# Nanobody design against a Thermofilum OB domain protein

The target is an OB domain-containing protein from the archaeon Thermofilum. Its sequence may represent just one domain.

Target sequence: MVEYVVDAFLKVKPEEVSPENILAEGPNYYLAIEWKGVILKARKLCVVGFVGEIRVRGRFTDVLVKSGEPYVTVRIWEERSRILEQTRVAEGAPVKVMGVLRVFRENPYITPVILRKVDSRYLEYFHRRMVEERDSIASYVRKLSGE

The site is a patch of strands and adjoining loops that mixes glutamates with hydrophobic side chains. The binder is a 126-residue nanobody (VHH) that approaches it through CDR1 and CDR3.

Starting binder: QVQLVESGGGLVQAGDSLRLSCAASGRTNNRHIMGWFRQALGKEREFVAVINWSGSSTYYTDSVKGRFTISRDNAKNTVYLQMNSLKPEDTAVYYCARPWFQYSDLVTGEEYYAYWGQGTQVTVSS

Structure prediction before any mutation:
């Protein structure tokens, strides 16, 4: 099965960011998604979902984001606290997150570059775009491999 | 979530062969490496063999090289350990194991492995 590293923000579901989908490759961690005979590997992720619990810690704040079960942890370090202030994140709000995959003690999380509120109808649009983009990448990759 | 069940152990004589099986259930993909470990009475559990997800790459502890073969059948979600030319020092409880993550490298440390079977006893008499 052909593996391809996506050098862009890959749209994924919150529940796909789980230990089962983490690939450890030397010092690097990727999210590895099988799609139509291709493994899409990504370190930059884009997710949408609803804010669940917000957990304030000493050096960071975790915002749990879900569209089903389970949620993904979005970790905002104190140096980046402006993201939280500007977005005014609240429980139940629909959000878009773009960020980098990190792993700590078997637990994946996203360190966001962008966290912003979206219209709840954006979630359906996002899912459609996710599928279209995965189809396009998988088709391109199969052509490169002669599949 | 992932459940591993070993089978195929037993009492055999030195020089005999045995084939161990490890059936996996609850796993949603076959892209994880799989390992065999063993623990002799009074000893620490030790690495025996590991296989990558496709079956294309394997690695063995020195004491079993040339005698043991790890293989897998992803359609059946099963991993095998073919043990030939068994010796009394191979006597142990044999465990199959799977890591938390997918790994590109064939990692051999116990700390990488999250899911373990109950074990199957192999006893090799002289």
């Amino acid at each position: 099965m052909v593996e391809y590293v996506v050098d862009a923000f890959l749209k994924v579901k919150p529940e796909e960011v789980s230990p089962e989908n983490i690939l450890a490759e030397g010092p690097n961690y990727y999210l590895a998604i099988e799609w139509k005979g291709v493994i899409l590997k990504a370190r930059k992720l884009c997710v949408v979902g609803f804010v669940g619990e917000i957990r304030v810690r000493g050096r960071f704040t975790d915002v749990l984001v879900k569209s089903g079960e389970p949620y993904v942890t979005v970790r905002i370090w104190e140096e980046r606290s402006r993201i939280l202030e500007q977005t005014r994140v609240a429980e139940g709000a629909p959000v878009k997150v773009m960020g980098v995959l990190r792993v700590f003690r078997e637990n994946p999380y996203i360190t966001p570059v962008i966290l912003r509120k979206v219209d709840s109808r954006y979630l359906e649009y996002f899912h459609r775009r996710m599928v279209e983009e995965r189809d396009s990448i998988a088709s391109y990759v199969r052509k490169l491999s002669g599949e | 979530q992932v459940q591993l069940v070993e089978s195929g152990g037993g009492l055999v004589q030195a020089g005999d062969s045995l084939r161990l099986s490890c059936a996996a259930s609850g796993r949603t993909n076959n892209r994880h490496i799989m390992g065999w470990f063993r623990q002799a009475l009074g000893k620490e559990r030790e690495f025996v063999a590991v296989i990558n997800w496709s079956g294309s790459s394997t690695y063995y502890t020195d004491s079993v090289k040339g005698r043991f073969t790890i293989s897998r059948d992803n359609a059946k979600n099963t991993v095998y350990l073919q043990m030939n030319s068994l010796k009394p020092e191979d006597t142990a409880v044999y465990y199959c194991a799977r890591p938390w993550f997918q790994y590109s490298d064939l990692v051999t440390g116990e700390e990488y492995y999250a899911y373990w079977g109950q074990g199957t006893q192999v006893t090799v008499s002289s």

Residues are numbered sequentially along each chain, not by an antibody scheme. All structures, and all verdicts on whether a mutation helps or harms binding, are computed rather than measured. Each variant is built on and compared with the baseline, the best design up to that point.

## 1. Q102E + D105N

Predicted affinity is much lower. In the baseline, CDR3 residue Q102 pairs its backbone with target I22 and A24, rests on L23 and hydrogen-bonds to the backbone of E20. Binder D105 only grazes target G26. The variant cannot be placed reliably, so its contacts are unknown. A new negative charge near target E20 is a plausible cause, though neither mutation is tested alone.

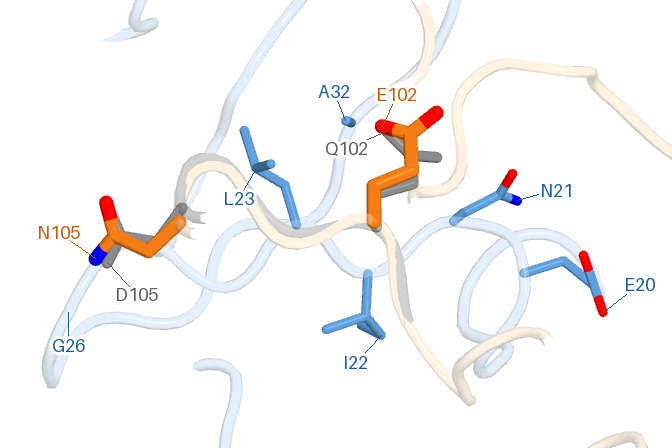
Q102E + D105N near target E20, I22, L23 and G26, with old side chains gray, new ones orange and target residues blue. These views use one predicted model apiece and draw its polar contacts as dashes; only those that persist from model to model count as bonds in the text.

## 2. N29T + R31M

Predicted binding is reduced. In CDR1, R31 forms a salt bridge with target E34 and lies against I39. Methionine contacts A32, E34 and I39 but has no charge to offer, while T29 gives up the faint contact of N29 with target E20. Binder H32 and Q102 gain hydrogen bonds, apparently too little to compensate.

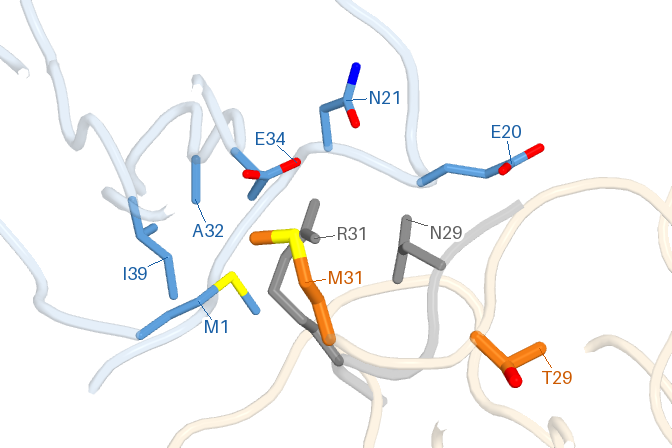
N29T + R31M with target E20, A32, E34 and I39.

## 3. F101I

Predicted affinity is higher, and this variant becomes the baseline. CDR3 residue F101 sits among target P19, I22, Y29, V103 and E106, and isoleucine keeps all of these but V103. Binder W100 now reaches P19 and hydrogen-bonds to the backbone of E106, and R31 bonds to the backbone of target A32. The smaller hydrophobic side chain may let the neighboring residues settle closer.

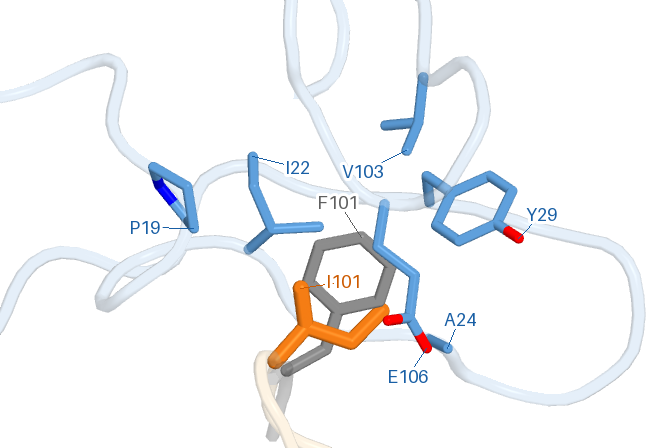
F101I among target P19, I22, Y29, V103 and E106.

## 4. R31P

Predicted binding is sharply reduced. Proline retains none of the arginine's contacts with target A32, E34 and I39, and binder Q102 loses its hydrogen bond to the E20 backbone. Proline lacks both reach and charge, and its ring may also distort CDR1.

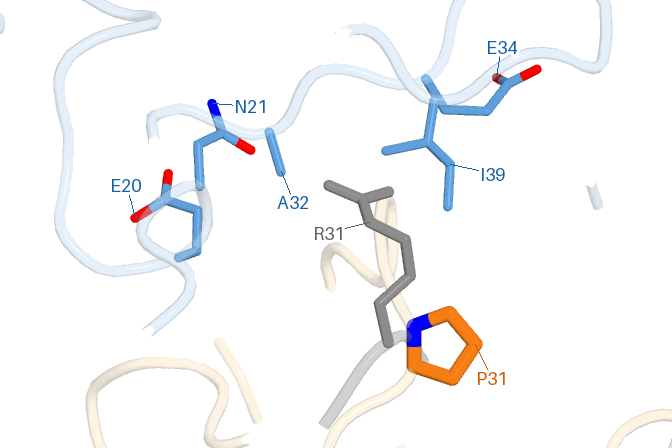
R31P with target A32, E34 and I39.

## 5. Y103F

This variant has lower predicted affinity. Both rings lie against target A24, but only tyrosine hydrogen-bonds to E106. Binder R31 also slips off target I39. Since the mutation removes only a hydroxyl, that group's bond to the glutamate probably matters.

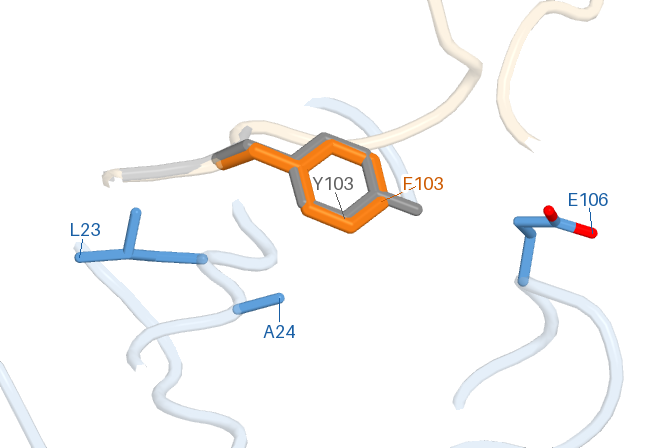
Y103F beside target L23, A24 and E106.

## 6. H32L + D105Y

Predicted affinity is far lower. CDR1 residue H32 rests on target E20, whereas leucine finds no stable contact. Y105 merely brushes target A24 and G26. Binder R98 loses its salt bridge with E20, and R31 and Q102 lose hydrogen bonds to the target backbone. Disruption around E20 may explain the drop, but either mutation could be responsible.

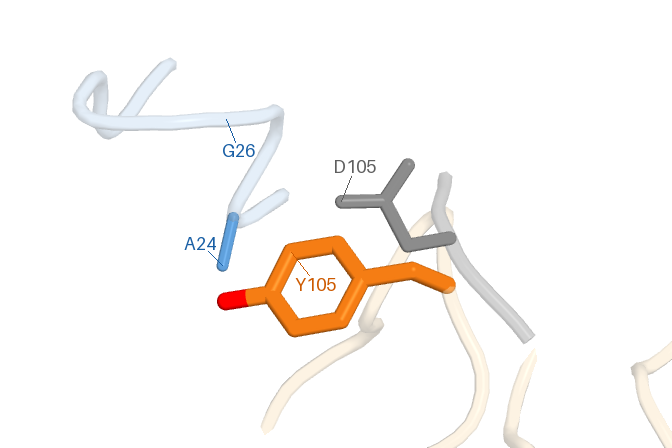
D105Y beside target A24 and G26.

## 7. R31I + I101L

Predicted binding is greatly reduced, and the complex has no dependable modelled arrangement. Isoleucine at binder position 31 cannot form the salt bridge to target E34. Leucine at 101 stays hydrophobic but branches differently, which could alter the fit against target P19, I22 and Y29. The effects cannot be separated.

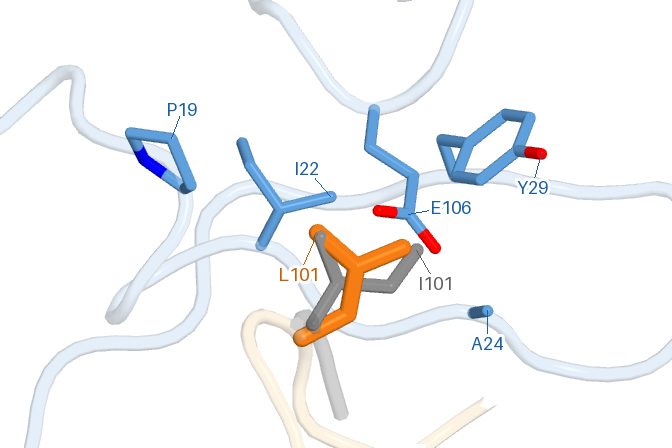
I101L with target P19, I22, Y29 and E106.

## 8. W100R + S104R

Predicted binding is improved, and both CDR3 mutations enter the baseline. R100 lies against target P19 and E106 as tryptophan did, though without the hydrogen bond to the E106 backbone. R104 keeps the serine's backbone pairing with target A24 and adds salt bridges to E3 and E25, despite the like charge of K41 nearby. Positive charge plausibly suits this acidic surface, but the gain belongs to the pair.

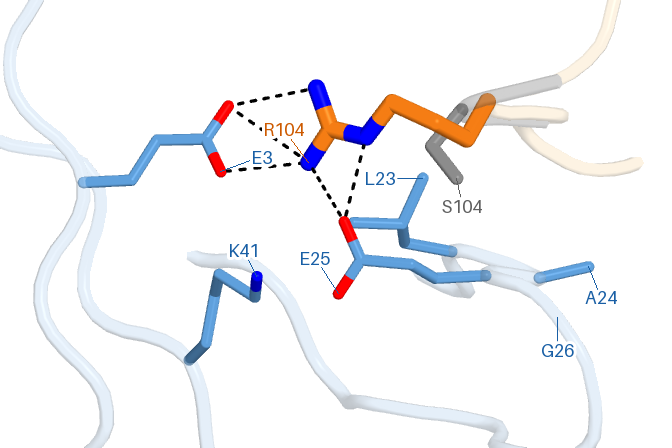
S104R with target E3, A24, E25 and K41.

## 9. Q102I + R104L

Predicted affinity is much lower. Backbone pairing with target I22 and A24 survives, but I102 cannot hydrogen-bond to E20 as glutamine did. L104 exchanges the salt bridges for nonpolar contact with target L23 and E25. Binder N29, H32 and R98 also lose contacts with E20, and D105 gains a bond to the G26 backbone. Shedding polar contacts at both ends of the paired segment may be the cause.

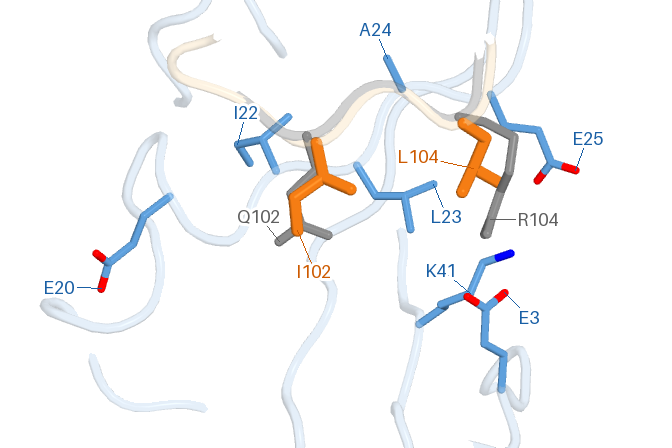
Q102I + R104L with target E3, E20, I22, L23, A24 and E25.

## 10. N29S + Q102L

Predicted binding is essentially unchanged, so the baseline stays. Binder N29 and Q102 each hydrogen-bond to the backbone of target E20, and neither replacement does. Binder H32 and R98 lose their E20 contacts too. L102 still pairs with target I22 and A24 and packs against I22 and L23, suggesting that the E20 contacts can be spared when the rest holds.

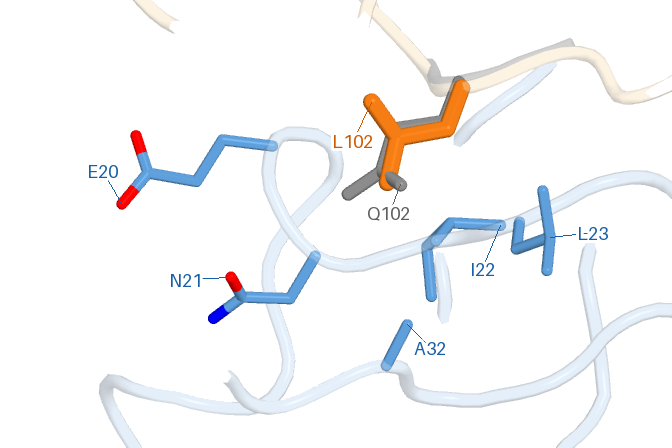
Q102L with target E20, I22 and L23.

## 11. W53Y

Predicted affinity is about the same, and the mutation is not kept. In CDR2, tryptophan skims target M1 and tyrosine skims E3. Binder N29 adds a backbone hydrogen bond to target E20. At this edge of the interface, either aromatic ring seems adequate.

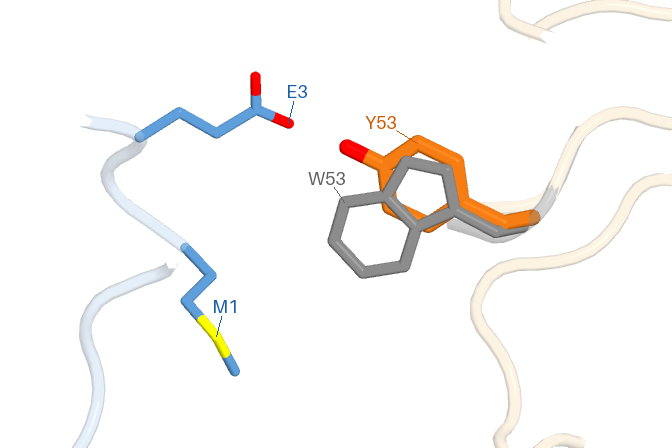
W53Y near target M1 and E3.

## 12. R31K + I101N

Predicted binding is reduced. In this baseline R31 contacts target A32 and I39, and lysine trades those for a salt bridge with E34. N101 hydrogen-bonds to target P19 and E106 but no longer packs against P19 or Y29. Binder Y115 gains a bond to target E20 as N29 loses one. A polar residue may be a poor match for the largely hydrophobic pocket, although the lysine could contribute.

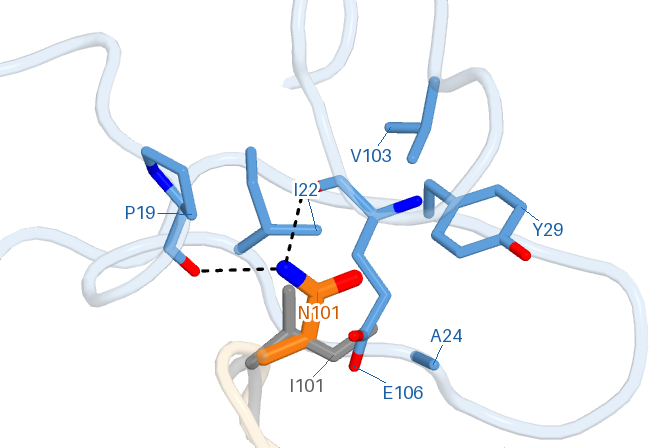
I101N among target P19, I22, Y29 and E106.

## 13. Q102M + R104S

Predicted binding is effectively unchanged, and the baseline stands. M102 preserves the backbone pairing and lies along target N21, I22 and L23. S104 replaces the salt bridges with a hydrogen bond to E25. Binder N29, H32 and R98 lose E20 contacts just as in variant 9, so those losses alone cannot explain that drop. Arginine at 104 is evidently not essential in this combination.

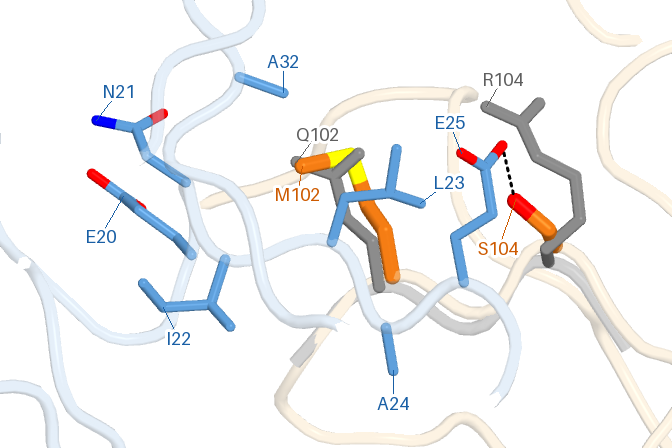
Q102M + R104S with target N21, I22, L23, A24 and E25.

## 14. N30V

Predicted affinity stays about level, and the mutation is not carried forward. Neither asparagine nor valine at this CDR1 position touches the target consistently. Binder N29 and H32 lose contacts with target E20, and Q102 with I22, at no apparent cost.

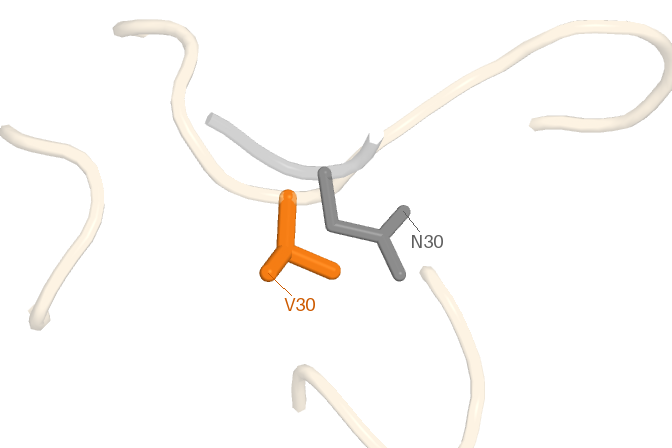
N30V, with no target residue close enough to be drawn.

## 15. N52S + Q102N

Predicted affinity is higher, and the pair joins the baseline. CDR2 position 52 has no stable target contact before or after. The shorter N102 keeps the backbone pairing and the contact with target L23, but drops the E20 hydrogen bond and the packing against I22. Binder N29 gains contacts with target E20 and N21. CDR1 may be seating better, but the contacts do not show which mutation helps.

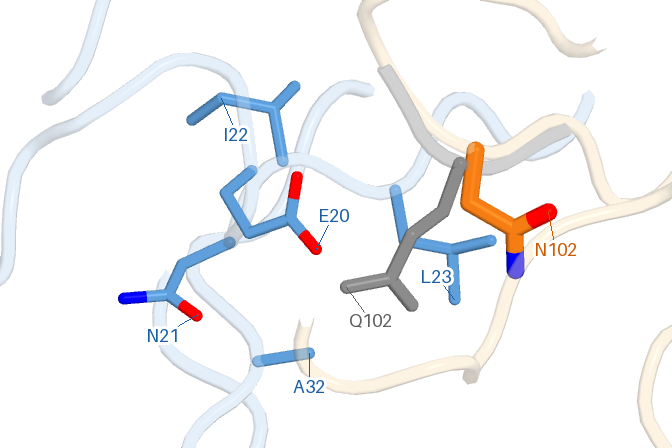
Q102N with target E20, I22 and L23.

## Final design

The best design overall is variant 15, carrying N52S + W100R + F101I + Q102N + S104R. Its predicted binding is greatly improved over the start, and its interface is modelled with confidence.

Final binder: QVQLVESGGGLVQAGDSLRLSCAASGRTNNRHIMGWFRQALGKEREFVAVISWSGSSTYYTDSVKGRFTISRDNAKNTVYLQMNSLKPEDTAVYYCARPRINYRDLVTGEEYYAYWGQGTQVTVSS

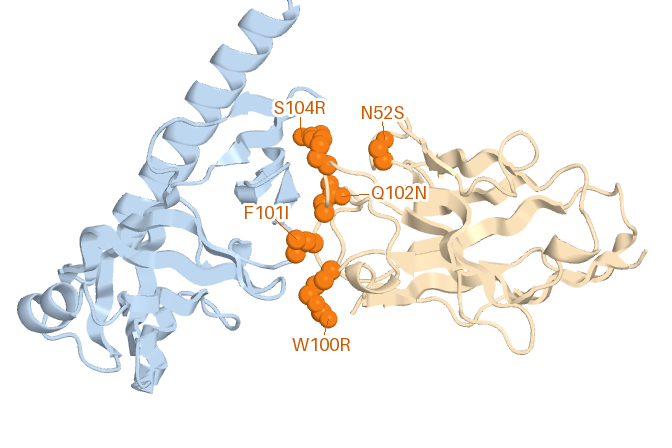
The final complex, with the target pale blue, the binder pale orange and side chains that differ from the start as orange spheres.

## What this target wants

The predictions favor a CDR3 whose backbone at 102 and 104 pairs with the target strand at I22 and A24. Around it, they favor isoleucine at 101 against target P19, I22 and Y29, and tyrosine at 103 with its hydroxyl reaching target E106. Arginines at 100 and 104 are favored as a pair, with R104 meeting target E3 and E25. Position 102 is more flexible: asparagine appears in the best design, and leucine and methionine appear in neutral variants.

In CDR1, the predictions favor keeping R31 near target E34, since every variant replacing it fares worse. Binder T28, N29, H32 and R98 surround target E20 in the final design, though several of these contacts can lapse without a predicted penalty. Binder positions 30 and 53 tolerate the substitutions tried.

The clearest things to avoid are proline at 31 and loss of the Y103 hydroxyl. Glutamate at 102, leucine or asparagine at 101, and leucine at 32 or 104 also look unfavorable, as do the replacements of D105, but each is seen only alongside another mutation.